The target is a thioesterase from a Flavobacteriales bacterium.

Target sequence: MYQKTHTEFFRIRYGETDRMGYAYYGHYAEFFEVARVEFLRKAGLSYKELEERGFLLPVYSYNVKFYKPAFYDDVITVEVKLTEVKASRLVFGYKTFNQDGIQLNEAQTTLVMVSKENGKPTRIPVFFRKLIFGE

Starting nanobody, numbered sequentially: QVQLQESGGGLVQAGGSLRLSCAASGRTDSIVAVGWFRQAPGTEREFVAAIRTSSGFTYYADSVKGRFTISIDKAKNTVYLQMNSLKPEDTAVYYCAALVETGSRFTWSYWGQGTQVTVSS

Here is the predicted structure of the unmutated complex.
Amino acid sequence: MYQKTHTEFFRIRYGETDRMGYAYYGHYAEFFEVARVEFLRKAGLSYKELEERGFLLPVYSYNVKFYKPAFYDDVITVEVKLTEVKASRLVFGYKTFNQDGIQLNEAQTTLVMVSKENGKPTRIPVFFRKLIFGE
Amino acid sequence: QVQLQESGGGLVQAGGSLRLSCAASGRTDSIVAVGWFRQAPGTEREFVAAIRTSSGFTYYADSVKGRFTISIDKAKNTVYLQMNSLKPEDTAVYYCAALVETGSRFTWSYWGQGTQVTVSS
Repeated sequence: MYQKTHTEFFRIRYGETDRMGYAYYGHYAEFFEVARVEFLRKAGLSYKELEERGFLLPVYSYNVKFYKPAFYDDVITVEVKLTEVKASRLVFGYKTFNQDGIQLNEAQTTLVMVSKENGKPTRIPVFFRKLIFGE
Repeated sequence: QVQLQESGGGLVQAGGSLRLSCAASGRTDSIVAVGWFRQAPGTEREFVAAIRTSSGFTYYADSVKGRFTISIDKAKNTVYLQMNSLKPEDTAVYYCAALVETGSRFTWSYWGQGTQVTVSS
């Protein structure tokens, strides 16, 4: 069932902070990508396997609302879940918390299933639906 | 090396309570969180609850929120799972696990042997 939540932990490194001492907002895209990739791997499908089967899953849109900063050496939690599925699109939701359980942000990515053969959007394949949704 | 030993499992009537214990030993200073997972026959192992060792902040699966409470006794290096209002669907082998930083990732690297919890109707 695609309602499962997956969680990843990240340590904020010194090189990941900006002049204000905050984790630079751009690094959250990388944290969310790791969480999403591991969500799919736990469900039985790595990105490498998806590509070997002739598909790519590029990001179409990405948005974040920032509430509070993370600082150097914080150990943050990123929760990810699949929130919406359309014919060729997947929507993932993310929430980030610091070590004290304070929510730092929330985010969303929309990804498009793309055929490697022609580079165009394609219907989410049956094998993907079976692995991720149990369909 | 970290060793984890669960105890406190058993048979209980629906609506009853049990407290599980997870005693940690060895090199425990690298543990970021201790958690409980469970596995019923024919199912995948699922997350139940976790507690951060430094702050005491807790995480719960939706299915157990309000019924289970995780806590830590830092002096004893022991994590507890208080399970109240138990239901037959809580029947499973419960595993304690320790979250550690491995390279650039955090993984549940150490696991106990498991303790059986059986909830009868």

All structures and binding outcomes here are computer predictions, not measurements.

Q: In the binder's CDR2 loop, Phe57 rests against the target's Asp100 and Gly101. What does tryptophan in place of Phe57 do to binding?

A: It strengthens predicted binding, and the variant becomes the incumbent, the design on which further mutations are made. Trp57 keeps both contacts and adds target Thr77 and Phe97, probably because its larger ring covers more surface. Nearby, binder Tyr59 trades target Thr77 for Thr7 and Glu79.

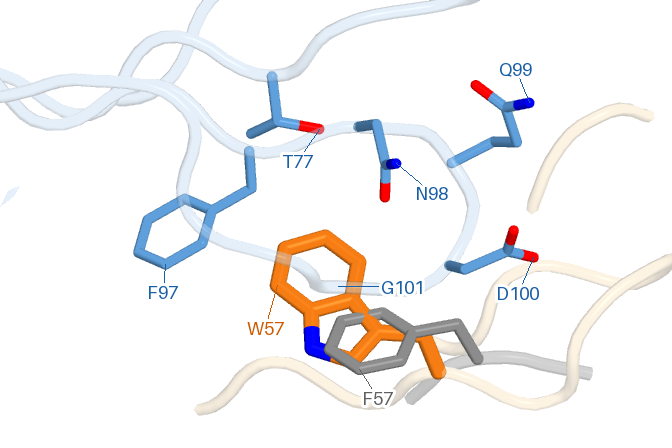
Tryptophan (orange) in place of Phe57 (gray), with target Thr77 and Phe97 through Gly101 (blue). Here and below, any dashes link polar atoms that lie close in one sampled model; only those that persist from model to model count as bonds in the text.

Q: Binder Tyr59 now touches target Thr7 and hydrogen-bonds to Glu79. How does phenylalanine in its place alter the interaction?

A: The modelled interaction is greatly enhanced, and the mutation is kept. Without its hydroxyl, the ring settles against target Phe9, suggesting that an aromatic partner is worth more here than the hydrogen bond.

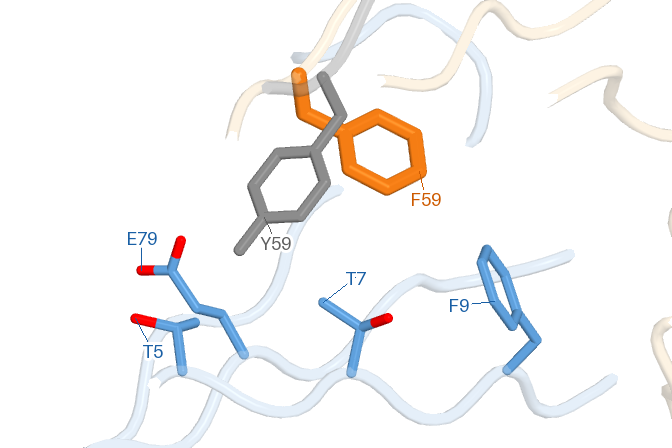
Phenylalanine in place of Tyr59, with target Thr5, Thr7, Phe9 and Glu79.

Q: Binder Ser54 in CDR2 and Ser104 in CDR3 make no lasting target contact. Would aspartate in place of Ser54, with tyrosine in place of Ser104, improve on the incumbent?

A: Yes, an improvement is predicted, and both are carried forward. Tyr104 lies against target Arg13, while Asp54 grazes Gln99. Aromatic rings pair well with arginine, but neither mutation can be credited separately.

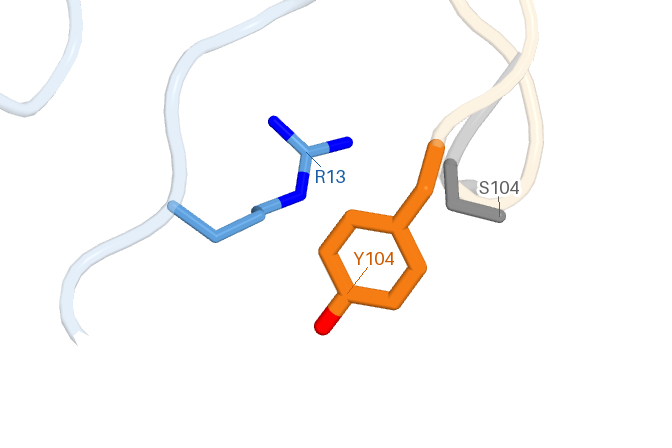
Tyrosine in place of Ser104, with target Arg13.

Q: Binder Phe59 touches target Phe9, while Phe106 in CDR3 nestles among target Phe9, Phe10, Arg11 and Val75. Do tyrosine in place of Phe59 and leucine in place of Phe106 improve the fit?

A: No, computed binding worsens sharply. Tyr59 touches target Thr7 and Phe9, and Leu106 keeps its predecessor's partners, but binder Tyr104 loses target Arg13. This round alone cannot divide the blame.

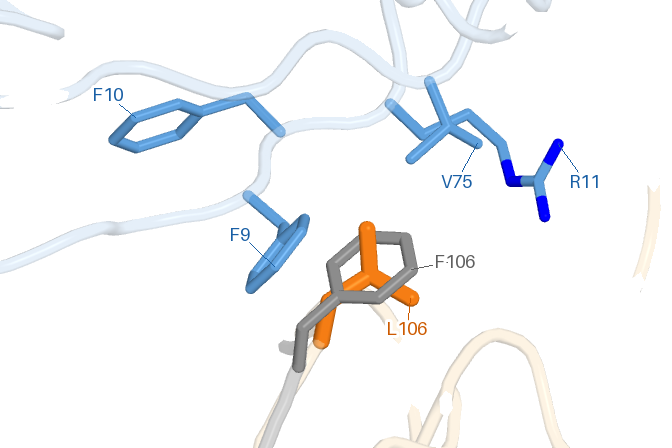
Leucine in place of Phe106, with target Phe9, Phe10, Arg11 and Val75.

Q: Does tyrosine alone in place of Phe59, the neighbor of target Phe9, outperform the incumbent?

A: No, it is predicted to do far worse. Tyr59 leaves Phe9 for target Thr7 and a hydrogen bond to Glu79, and binder Glu46 loses its salt bridge to target Lys4. The hydroxyl seems poorly suited to this spot, perhaps because it is costly to bury.

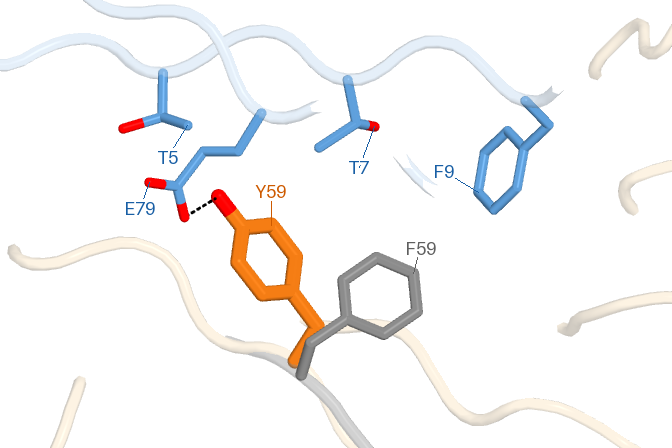
Tyrosine in place of Phe59, with target Thr5, Thr7, Phe9 and Glu79.

Q: Binder Arg52 in CDR2 touches target Val75 and Gln99 and hydrogen-bonds to the Val75 backbone, while binder Phe59 meets target Phe9. What do phenylalanine in place of Arg52 and tyrosine in place of Phe59 do to binding?

A: They greatly weaken predicted binding, and the nanobody cannot be placed reliably on the target. Tyr59 is harmful by itself, so the effect of Phe52 is unclear.

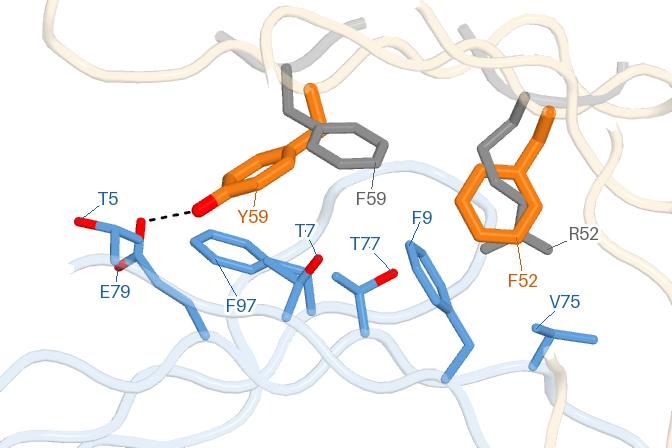
Phenylalanine and tyrosine in place of Arg52 and Phe59, with target Thr5, Thr7, Phe9, Val75, Thr77, Glu79 and Phe97.

Q: Trp108 in CDR3 only brushes target Phe9. How does isoleucine in its place alter the interaction?

A: The modelled interaction is severely diminished, with no dependable bound arrangement. So light a contact does not explain this, though the tryptophan may support the loop's shape.

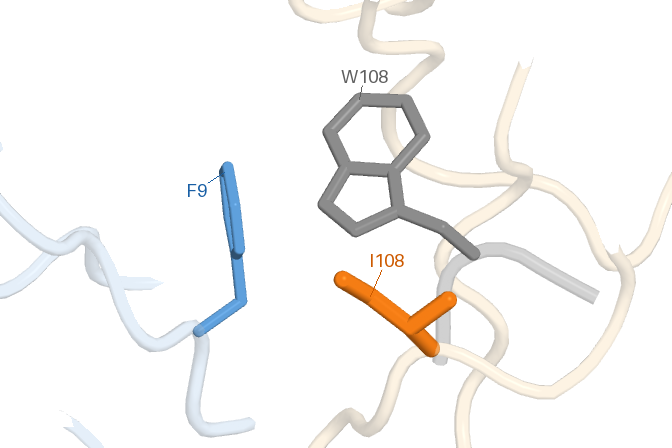
Isoleucine in place of Trp108, with target Phe9.

Q: Binder Phe106 contacts target Phe9, Phe10, Arg11 and Val75. Would leucine in its place, with nothing else changed, be an improvement?

A: No, the prediction is a step backward. Leucine reaches the same residues, but its smaller, branched side chain probably fills this patch less well than a flat ring.

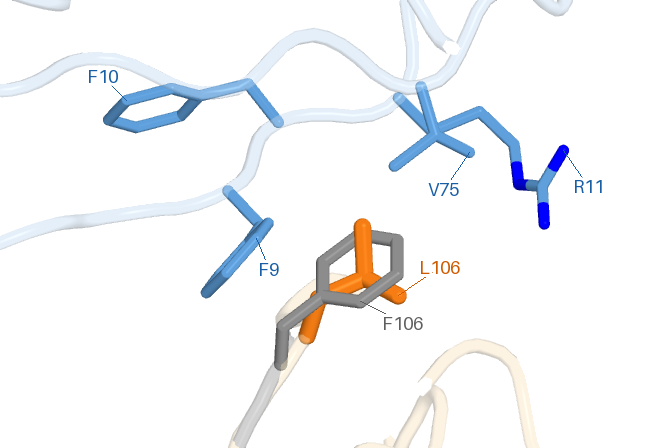
Leucine in place of Phe106, with target Phe9, Phe10, Arg11 and Val75.

Q: Glu101 in CDR3 lies along target Arg11 and forms a salt bridge with it. Does tyrosine in place of Glu101 improve complementarity?

A: No, predicted binding is much worse. Tyr101 merely skims target Arg11 and Arg13, and the bridge from binder Glu46 to target Lys4 also disappears. The likely cost is the lost negative charge opposite Arg11.

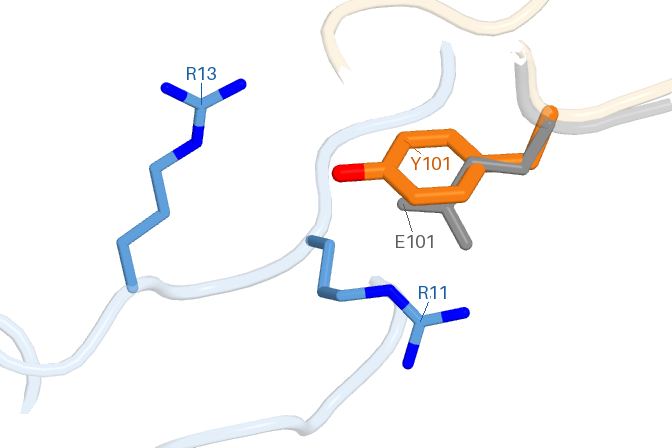
Tyrosine in place of Glu101, with target Arg11 and Arg13.

Q: Leu99 in CDR3 presses against target Phe9. Does a variant with serine in place of Leu99 outperform the incumbent?

A: No, it falls far short in the prediction. Ser99 still touches Phe9, but the nanobody shifts, bringing its Val32 and Ala33 onto that ring and its Glu44 onto target Ala43. Leucine's nonpolar bulk probably helps seat the binder.

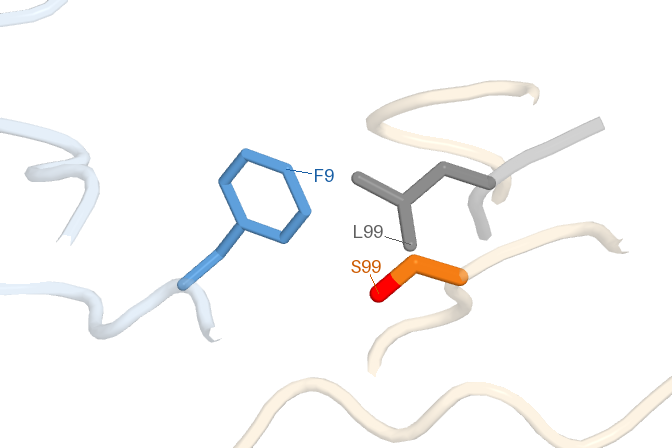
Serine in place of Leu99, with target Phe9.

Q: What does glutamine in place of Trp108, which lightly touches target Phe9, do to binding?

A: It weakens predicted binding drastically, leaving no trustworthy placement. Neither polar glutamine nor nonpolar isoleucine stands in for tryptophan, suggesting that the large ring itself matters.

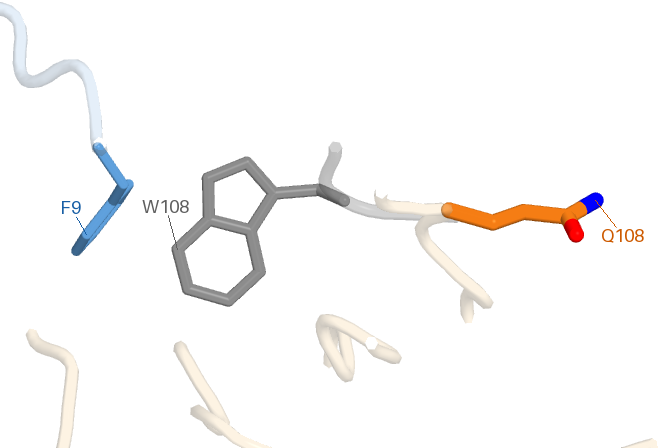
Glutamine in place of Trp108, overlaid on the incumbent's pose, with target Phe9.

Q: Binder Phe106 sits among target Phe9, Phe10, Arg11 and Val75. How does asparagine in its place alter the interaction?

A: The computed interaction is greatly diminished, and the binder's position becomes uncertain. Asparagine costs more than leucine, consistent with a patch that prefers large, nonpolar side chains.

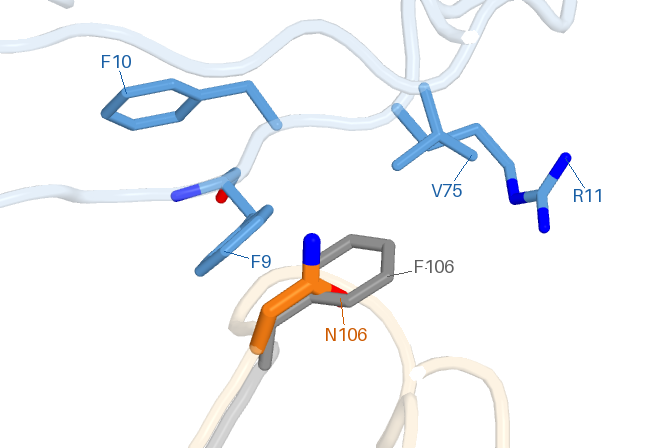
Asparagine in place of Phe106, overlaid on the incumbent's pose, with target Phe9, Phe10, Arg11 and Val75.

Q: Ser109 in CDR3 has no consistent partner on the target. Would glycine in its place be an improvement?

A: No, predicted binding is roughly equal, so the incumbent stays. Gly109 finds no partner either. The bridge from binder Glu46 to target Lys4 is lost without evident cost, so it probably contributes little.

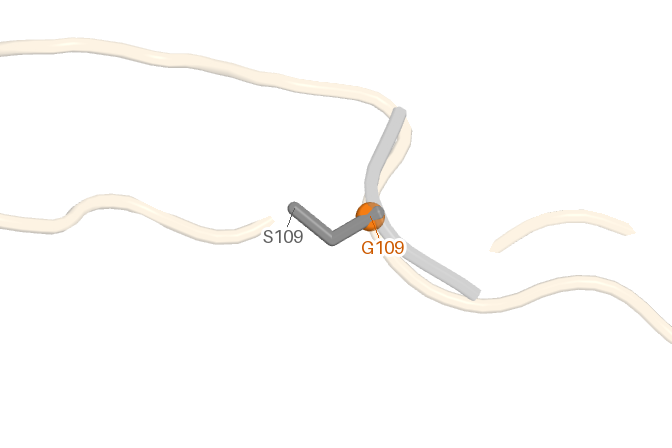
Glycine in place of Ser109, with no target residue near enough to draw.

Q: Binder Thr53 makes no regular target contact, whereas Phe106 meets target Phe9, Phe10, Arg11 and Val75. Do tryptophan in place of Thr53 and leucine in place of Phe106 improve the fit?

A: No, modelled binding worsens. Trp53 gains no lasting contact, and Leu106 keeps the same neighbors. The result resembles that of Leu106 alone, making leucine the likely cause.

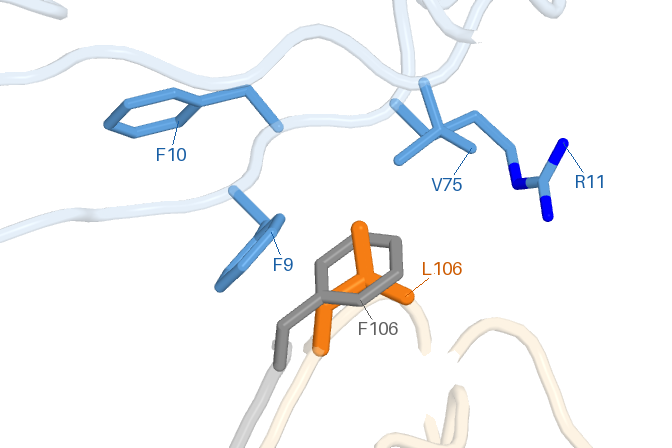
Leucine in place of Phe106, with target Phe9, Phe10, Arg11 and Val75.

Q: Binder Arg52 touches target Val75 and Gln99 and bonds to the Val75 backbone, while binder Thr53 lacks a partner. Does phenylalanine in place of Arg52, with tryptophan in place of Thr53, outperform the incumbent?

A: No, predicted performance is on par, and neither mutation is kept. Phe52 contacts target Phe9, Val75 and Gln99, while Trp53 remains unengaged. Aromatic packing may offset the lost hydrogen bond.

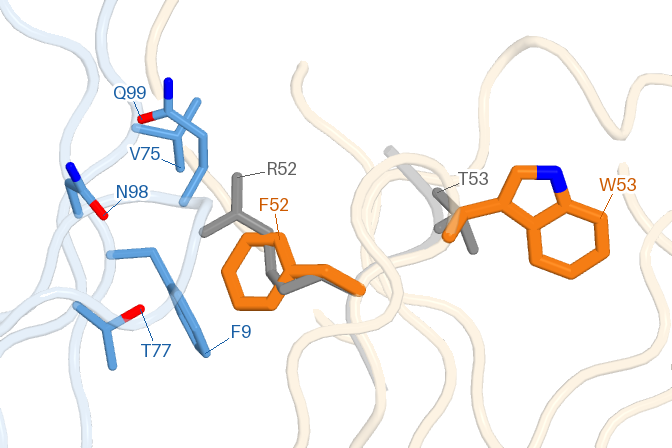
Phenylalanine and tryptophan in place of Arg52 and Thr53, with target Phe9, Val75, Thr77, Asn98 and Gln99.

Q: What does lysine in place of Arg52, the partner of target Val75 and Gln99, do to binding?

A: It greatly weakens predicted binding. Lys52 hydrogen-bonds to target Thr77 and the Val75 backbone and touches Phe9 and Gln99, while binder Glu46 loses target Lys4. These contacts do not explain so large a drop. A flat group, which arginine and phenylalanine share, may matter more than charge.

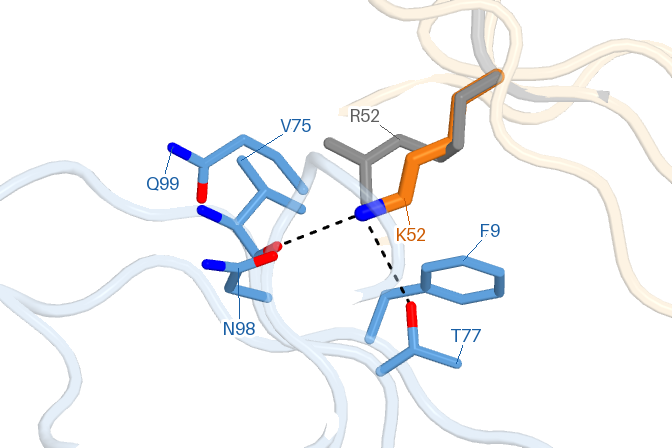
Lysine in place of Arg52, with target Phe9, Val75, Thr77, Asn98 and Gln99.

Q: Binder Asp54 grazes target Gln99, and binder Ser55 hydrogen-bonds to that residue's backbone. How do serine in place of Asp54 and tyrosine in place of Ser55 alter the interaction?

A: The predicted interaction is much diminished, with no reliable bound structure. Tyrosine may be too bulky to preserve serine's hydrogen bond, but neither mutation is tested alone.

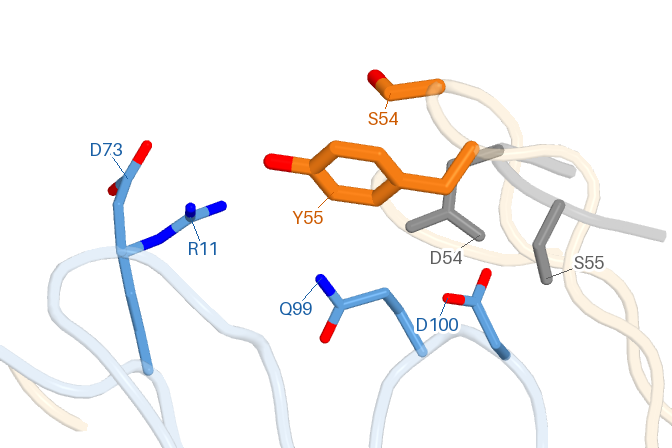
Serine and tyrosine in place of Asp54 and Ser55, with target Arg11, Asp73, Gln99 and Asp100.

The best design overall comes from the third round and carries Asp54, Trp57, Phe59 and Tyr104. It is predicted to bind far better than the starting nanobody, with moderate confidence in its modelled interface.

Final sequence: QVQLQESGGGLVQAGGSLRLSCAASGRTDSIVAVGWFRQAPGTEREFVAAIRTDSGWTFYADSVKGRFTISIDKAKNTVYLQMNSLKPEDTAVYYCAALVETGYRFTWSYWGQGTQVTVSS

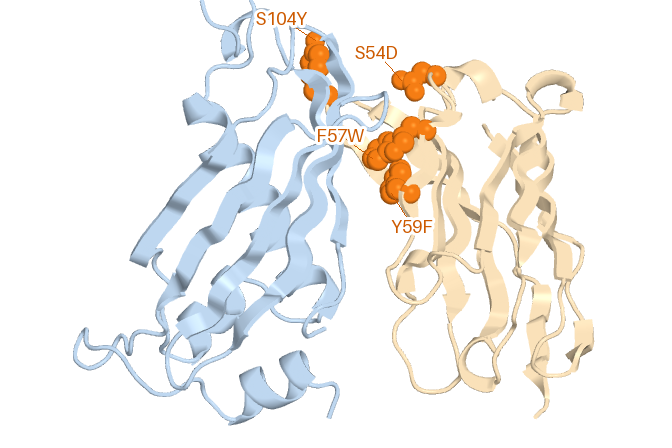
The final complex, with the target pale blue, the binder pale orange and the mutated side chains as orange spheres.

The predictions favor a binder that surrounds target Phe9 with nonpolar side chains: phenylalanine at 59 and 106, and leucine at 99. In CDR2, they favor tryptophan at 57 to reach target Thr77 and Phe97, arginine or possibly another flat side chain at 52 beside target Val75, and tentatively serine at 55 for the backbone of target Gln99. In CDR3, they favor a negative charge at 101 opposite target Arg11, and tryptophan at 108 despite its slight contact. Tyrosine at 104, against target Arg13, and aspartate at 54 are supported only as a pair.

The changes to avoid in the binder, by these predictions, are a hydroxyl on the ring at 59, lysine at 52, tyrosine at 101, and smaller or more polar side chains at 99, 106 and 108.